# Side-chain mutations in a minibinder against a clostridial IrrE-like domain

A phenylalanine in a loop, just ahead of a methionine-rich β-strand, marks the binding site on the target, an IrrE N-terminal-like domain-containing protein from Clostridia. All structures and outcomes here come from computation, not experiment.

Target sequence: MAYRLTKLELLQEEALQHDIKVTYASLPKRIKGLYCEDYDISPIIALNKQYIENSKEEACIVAEELGHYYTSSGDLLDEAADMTVVRKQEEKARRWAAKRIISLNDIIKGYEYGARTQQEFAEYLETTEDFLCWAIEYYRKKYGIMKVIDSIYIIYFEPFGIMRMLRK

Starting binder: MKELDIEELVEALLKNGEVKIETDDYEVEVFFWDDDVSKDVIRIFLDLFEAKLKEKEEKNKKK

Predicted starting complex, target first:
């Protein structure tokens, strides 16, 4: 019987499918992950393991670095290191990661599983509470205070809540 | 369908974090994440919920 992969393992497998090398490296303390791409080499995701607290945080970091792979349209060299350009690319990558590991449907599945608190949702989604809060705020900015799903659910983003309406 | 008592629902949500409402046609569950939410925000949330429920009832009458 096949064992269910964790969120981190699924992200690592996705990186492998794109020939992206995921490796641990010694990086400056403030850099927990780095996406590197260059001519004639496979892309690399480098993880600063000594400053990554647990697998949930690692999953978030891998997802963000994969976000760079999917959303980077070009070279982000030092002349493109205008802080506005860098910040926008980081936001693109983080938005991709949120949609990948904390989708609206995943949130609904967490509710149906029985999650009710921030900690319980983060545990179900295999993510950090900080990233979960960021994703919810992202969805609030994107959709407004609520989003209707499948004519059955309303997800409220501020305050976070869910309504479910089932026809008898 | 009975009219919702918003103050009663607010108190139930603050106390339990979740409210379940049954009508002849629907089973409705409402919860929100944080028990630290103000009563005013809960009332806005429940007003939106009540509006959605009435919209669903209007659709059912047209079928």

That phenylalanine is Phe160. The binder's second strand pairs with the target strand that follows it, while the binder's second helix lies against Tyr156, Pro159, Met163 and Met165. Residues numbered above 100 belong to the target, and all others to the binder. Each variant is built on and compared with the template, the best design so far.

## Asp25Tyr

Asp25, in a loop, shares a backbone hydrogen bond with Lys168. The takeaway for Asp25Tyr is that predicted binding improves, and the variant becomes the template. Tyr25 keeps that bond, while Tyr26 gains contact with Leu166 and Trp33 with Phe121. Tyr25 itself adds no contact, so the benefit may be indirect.

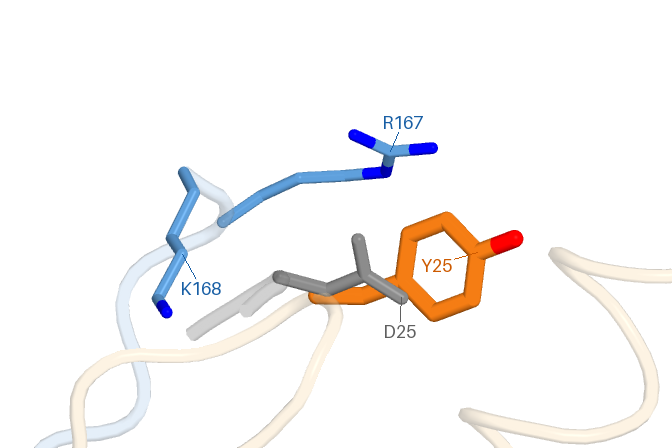
Asp25Tyr near Arg167 and Lys168, with the old side chain gray, the new one orange and target residues blue. The close-ups each come from a single predicted structure, whose polar contacts are dashed; a bond that most other predictions lack is treated as absent in the text.

## Glu27Phe + Val30Ala

On the second strand, Glu27 pairs with the Leu166 backbone and touches Lys168, and Val30 meets Met163. Incorporating both mutations is predicted to reduce affinity. The backbone bond and Met163 contact survive, but position 27 loses Lys168 and Phe32 loses Tyr156. The smaller alanine may loosen the packing, though neither mutation is isolated.

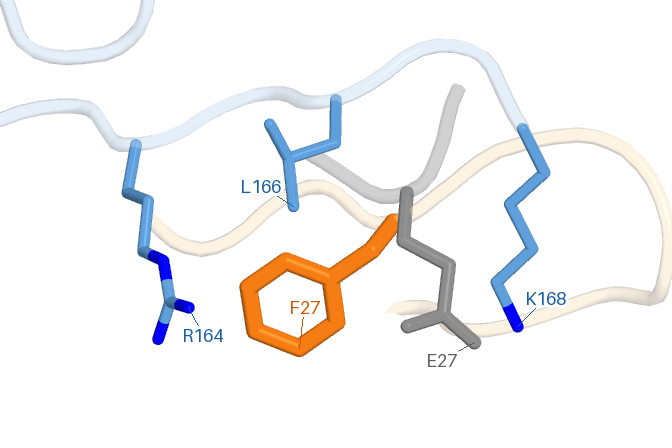
Glu27Phe with Arg164, Leu166 and Lys168.

## Tyr26Trp

Tyr26, on the second strand, lies against Met165, Leu166 and Arg167. The Tyr26Trp variant shows poorer predicted binding. Tryptophan reaches the same residues, while Glu27 loses Lys168. In this template, the larger ring may disturb its neighbor without finding new surface.

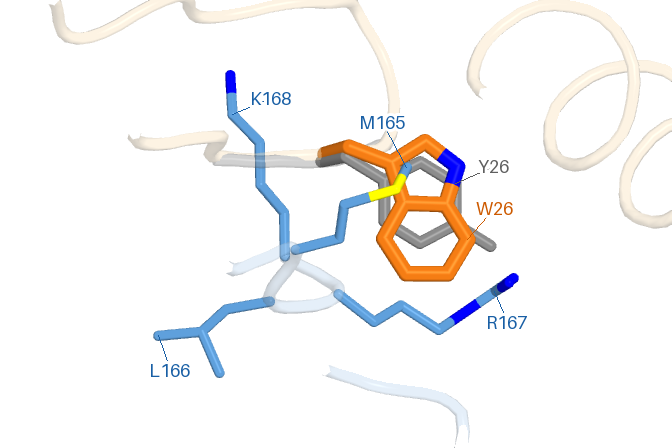
Tyr26Trp with Met165, Leu166, Arg167 and Lys168.

## Thr23Trp + Glu27Trp

Loop residue Thr23 hydrogen-bonds to Lys168 through a backbone contact, and Glu27 meets Leu166 and Lys168. For this pair, predicted binding deteriorates sharply. The complex cannot be modelled reliably, so contacts offer no explanation. Two bulky rings may crowd the end of the target strand.

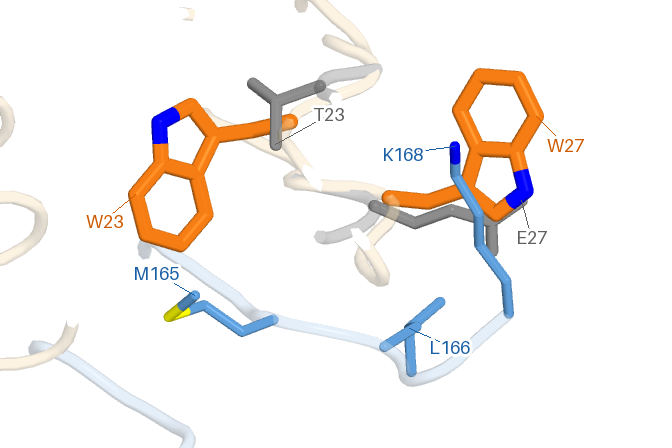
Thr23Trp and Glu27Trp with Met165, Leu166 and Lys168.

## Glu18Lys + Leu53Gln

Glu18, on the first strand, forms a salt bridge with Arg116, and Leu53, on the second helix, grazes Met165. Incorporating the pair is expected to reduce affinity greatly. No dependable binding geometry emerges. Lysine could repel Arg116, and glutamine could weaken the binder's hydrophobic packing.

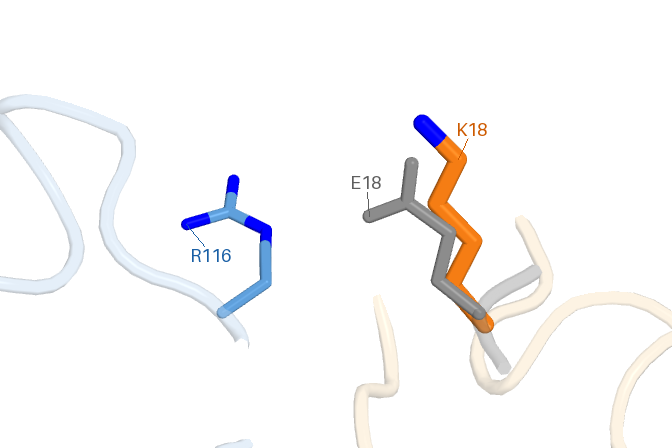
Glu18Lys beside Arg116.

## Asp24Glu + Tyr26Trp

Loop residue Asp24 only brushes Lys168, while Tyr26 spans Met165 to Arg167. The variant shows poorer predicted binding. Both replacements keep their predecessors' contacts, Leu53 gains Met165 and Phe45 loses Ile145. The longer acid evidently does not offset the cost of Trp26 in this template.

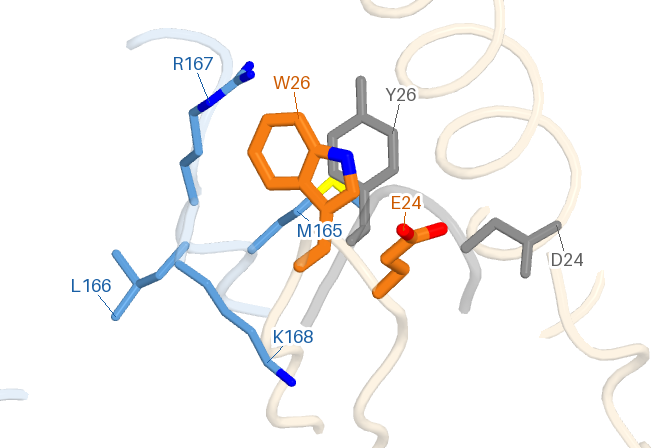
Asp24Glu and Tyr26Trp with the stretch from Met165 to Lys168.

## Glu27Ala + Phe31Met

Glu27 meets Leu166 and Lys168. Further along the strand, Phe31 pairs with the Ile162 backbone and sits among Tyr111, Arg116, Phe121, Phe160 and Ile162. Here, predicted binding deteriorates severely. The binder's placement is too uncertain to interpret, and the loss cannot be assigned to either mutation.

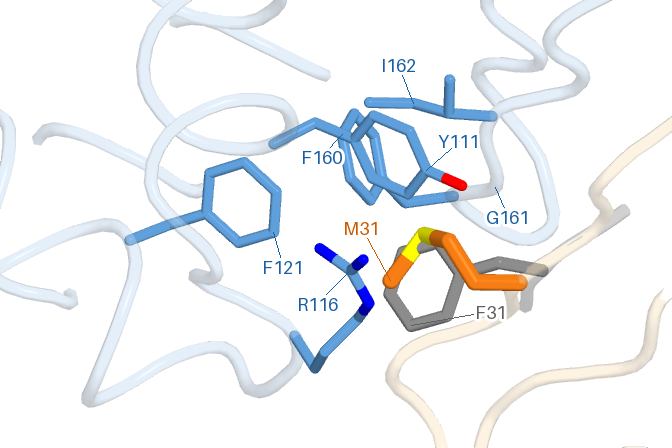
Phe31Met with Tyr111, Arg116, Phe121, Phe160 and Ile162.

## Glu29Ser + Phe31Tyr

Strand residue Glu29 hydrogen-bonds to Tyr111 and forms a salt bridge with Arg164, beside the pocket holding Phe31. Incorporating the pair leaves predicted affinity about the same, and the template stays. Ser29 keeps only its backbone bond to Arg164, and Tyr31 loses side-chain contact with Phe121, Phe160 and Ile162. New hydrogen bonds, from Tyr31 to the Arg116 backbone and from Glu18 to Tyr111, may compensate.

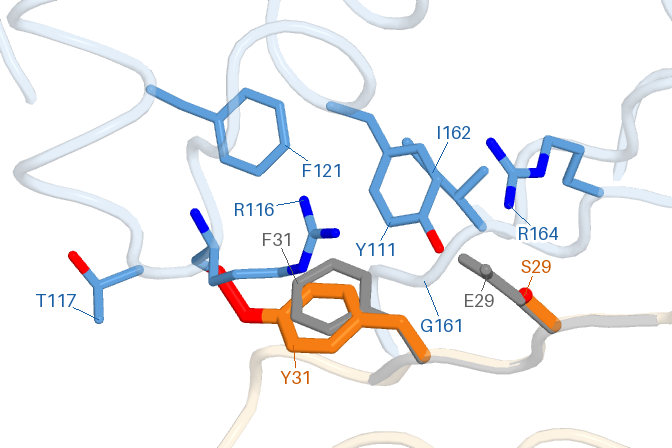
Glu29Ser and Phe31Tyr with Tyr111, Arg116, Phe121, Ile162 and Arg164.

## Glu22Arg + Phe45Leu

Glu22, on the first strand, forms a salt bridge with Lys168. Phe45, on the second helix, covers Ile145, Tyr156 and Pro159. The variant shows far poorer predicted binding, with no trustworthy model of the complex. Charge repulsion near Lys168 and the loss of a broad aromatic surface are both plausible causes.

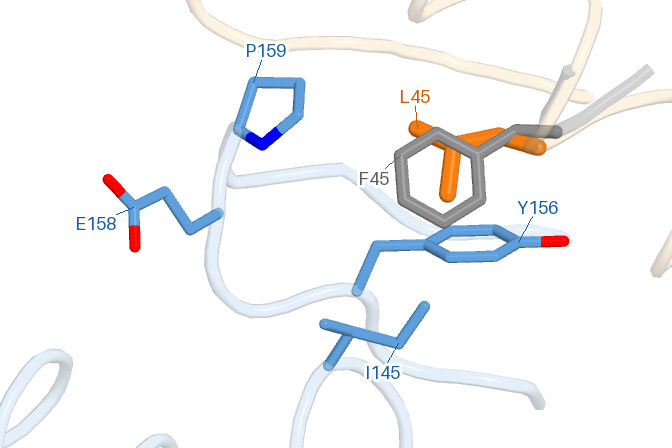
Phe45Leu with Ile145, Tyr156, Glu158 and Pro159.

## Thr23Trp + Tyr26Trp + Lys56Glu

Thr23 bonds to Lys168, while Tyr26 and helix residue Lys56 both touch Met165. With these mutations, predicted binding deteriorates. Trp26 and Glu56 keep the earlier contacts, but Trp23 has no lasting partner and Trp33 loses Phe121. These losses may contribute, although Tyr26Trp alone is already unfavorable in this template.

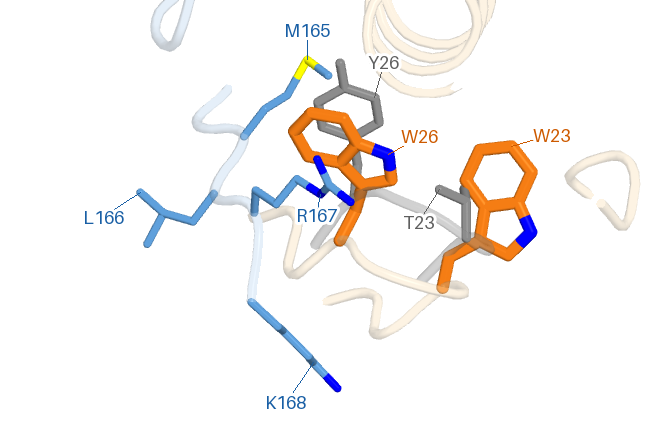
Thr23Trp and Tyr26Trp with the stretch from Met165 to Lys168.

## Thr23Ile + Glu29Ile + Phe31Leu

Thr23 bonds to Lys168, Glu29 to Tyr111 and Arg164, and Phe31 fills the adjacent pocket. Incorporating all three mutations is predicted to reduce affinity drastically. The modelled arrangement is unreliable. Removing polar partners while reshaping the pocket residue may be more than the interface can absorb.

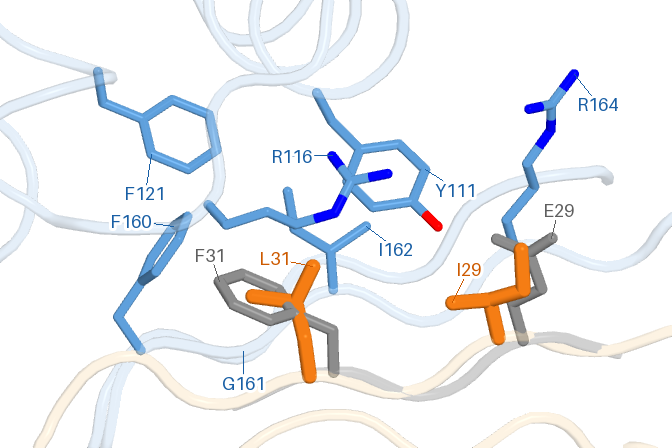
Glu29Ile and Phe31Leu with Tyr111, Arg116, Phe121, Ile162 and Arg164.

## Trp33Phe + Val37Phe

Loop residue Trp33 contacts Thr117, Gln118, Phe121, Leu132, Ile136 and Phe160, and Val37 touches Pro159. The variant shows essentially unchanged predicted binding and is not adopted. Phe33 keeps Thr117, Gln118 and Phe160, including the backbone bond, but no longer reaches the others. Phe37 still meets Pro159, where its larger surface may make up the difference.

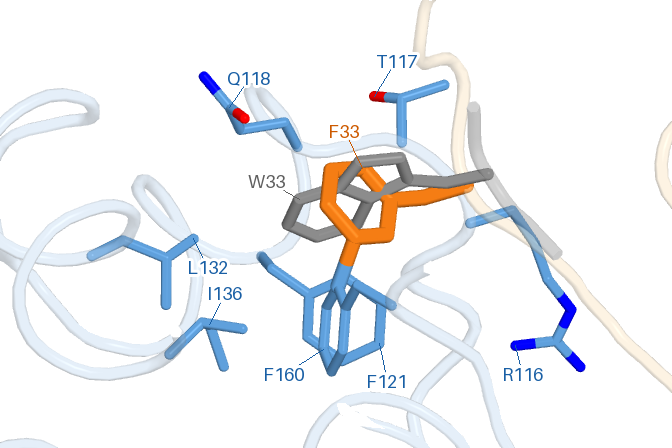
Trp33Phe with Thr117, Gln118, Phe121, Leu132, Ile136 and Phe160.

## Phe31Met + Phe49Met

Phe31 occupies the pocket by Tyr111, and Phe49, on the second helix, rests against Met163. The takeaway is that predicted binding improves, making this variant the template. Met31 retains every partner except Phe160, and Met49 still meets Met163. Leu53 gains Met165 and Asn60 gains Arg167, suggesting that the flexible methionines let the helix settle closer.

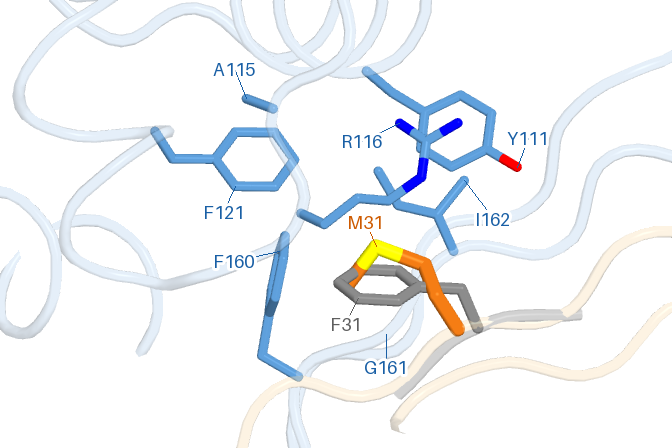
Phe31Met with Tyr111, Arg116, Phe121, Phe160 and Ile162.

## Tyr26Val + Met31Val

Tyr26 covers Met165 to Arg167, and Met31 reaches Tyr111, Arg116, Phe121 and Ile162. Incorporating the two valines is expected to reduce affinity steeply. No credible complex results. Valine suits a β-strand but is probably too short to fill one or both sites.

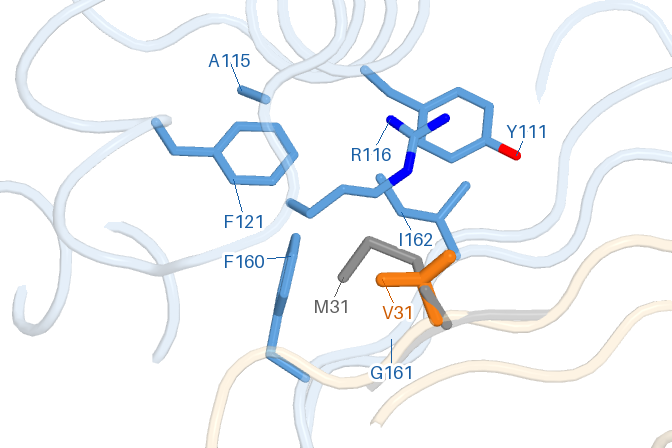
Met31Val with Tyr111, Arg116, Phe121 and Ile162.

## Tyr26Trp + Lys52Arg

Tyr26 lies along Met165 to Arg167, and Lys52, on the second helix, touches Ile154. The variant shows better predicted binding and becomes the template. Trp26 keeps the same partners, while Arg52 adds Met163, Met165 and a hydrogen bond to the Asp150 backbone. Given the earlier losses with Trp26, arginine is the likelier contributor, but the intervening methionines could also change how tryptophan fits.

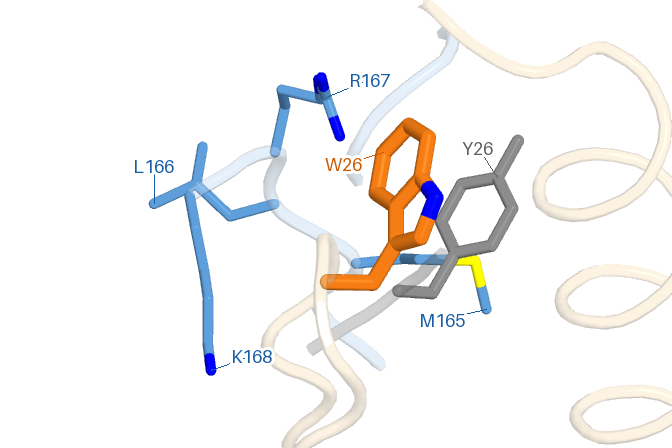
Tyr26Trp with Met165, Leu166, Arg167 and Lys168.

## Val28Asn

Val28, on the second strand, sits against Met165. For Val28Asn, predicted binding deteriorates greatly. Asn28 touches both Met163 and Met165, while Arg52 loses its bond to Asp150 and Leu48 loses Met146. An amide between methionines probably sheds water without finding hydrogen-bond partners, and asparagine is also a poorer strand former than valine.

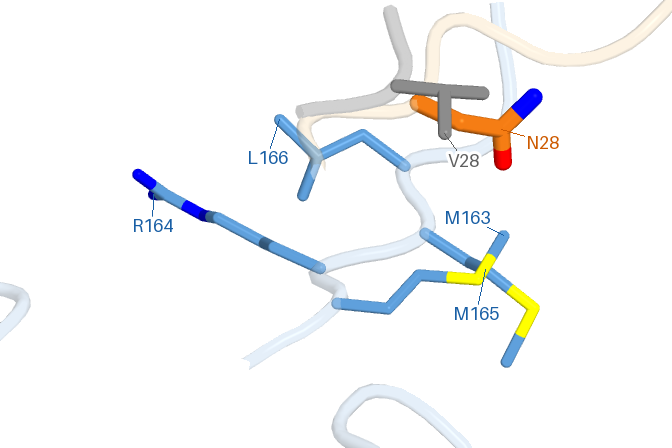
Val28Asn with Met163, Arg164, Met165 and Leu166.

## Tyr25Phe + Lys56Arg + Asn60Glu

Tyr25 bonds to the Lys168 backbone. On the second helix, Lys56 touches Met165 and bonds to the Ser151 backbone, while Asn60 has no persistent partner. Incorporating these mutations is predicted to boost affinity, and the variant becomes the template. Arg56 preserves the lysine's contacts, Phe25 and Glu60 both reach Arg167, and Glu60 forms a salt bridge with it. Fuller engagement of Arg167 probably explains the gain, which comes despite Arg52 losing its Asp150 bond.

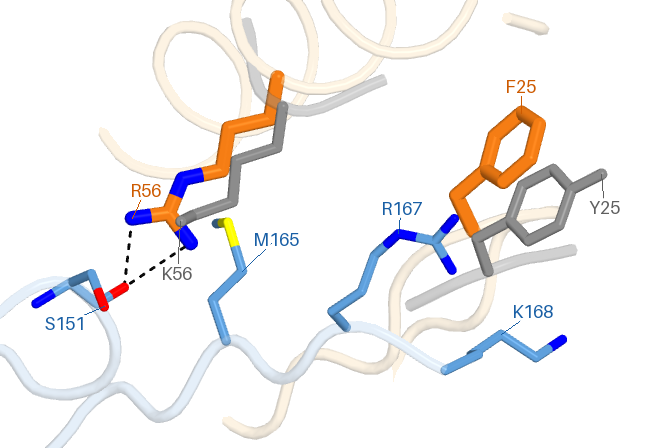
Tyr25Phe and Lys56Arg with Ser151, Met165, Arg167 and Lys168.

## Lys20Arg + Glu27Ala + Asp34Glu

Lys20, on the first strand, has no regular target contact, Glu27 meets Leu166 and Lys168, and loop residue Asp34 skims Pro159. The variant shows about the same predicted binding, so the template stays. Ala27 keeps the backbone bond to Leu166, while Arg20 and Glu34 form no stable contacts. All three side chains appear peripheral.

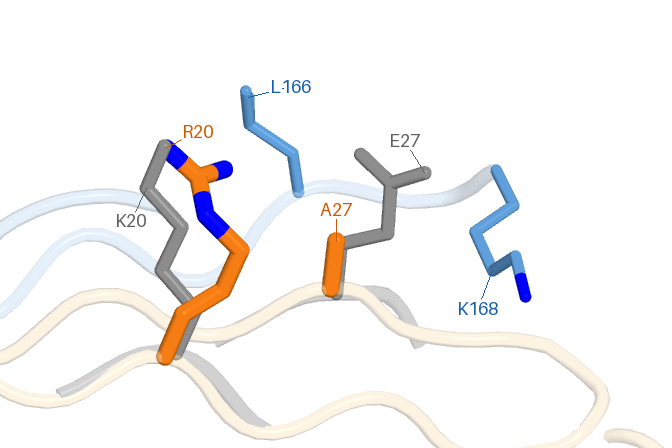
Lys20Arg and Glu27Ala with Leu166 and Lys168.

## Glu27Ala

Glu27 pairs with the Leu166 backbone and touches Lys168. With Glu27Ala alone, predicted binding holds steady, and the template is retained. Alanine loses Lys168 but keeps the strand pairing, suggesting that the backbone matters most here. Glu27Ala and Phe31Met thus coexist in this template, and the contacts do not explain their earlier joint failure.

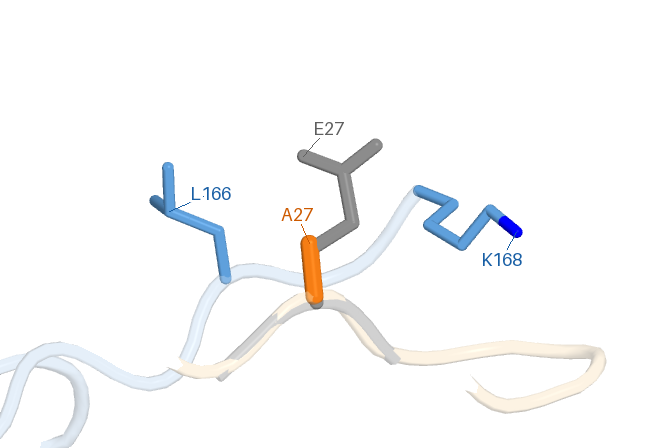
Glu27Ala with Leu166 and Lys168.

## The final design

The best design carries Asp25Phe + Tyr26Trp + Phe31Met + Phe49Met + Lys52Arg + Lys56Arg + Asn60Glu. It is predicted to bind far better than the starting design, with a confidently modelled interface.

Final binder: MKELDIEELVEALLKNGEVKIETDFWEVEVMFWDDDVSKDVIRIFLDLMEARLKEREEKEKKK

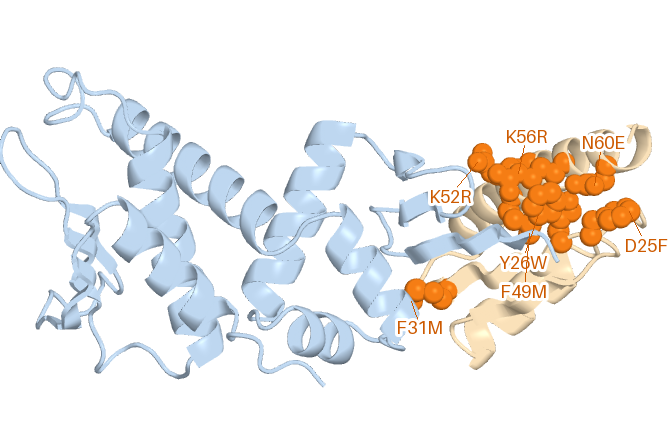
The final complex, with the target pale blue, the binder pale orange and side chains that differ from the start as orange spheres.

## What the target favors

The predictions favor a binder whose backbone, from position 25 to 33, pairs with the target from Lys168 to Phe160. Along it, they favor aromatic residues at 25, 26 and 33, a nonpolar residue such as valine at 28, and methionine or an aromatic ring at 31. Position 27 can accept alanine, depending on the template.

On the helix, the best predicted design places Phe45 against Tyr156, Met49 against Met163, and arginines at 52 and 56 against Met165. Glutamates at 18, 22, 29 and 60 complement the target's Arg116, Lys168, Arg164 and Arg167.

The clearest predicted liability is a polar amide at 28. Evidence from combined mutations also argues against positive charge at 18 or 22, bulky rings at 23 or 27, and smaller branched side chains at 26, 31 or 45.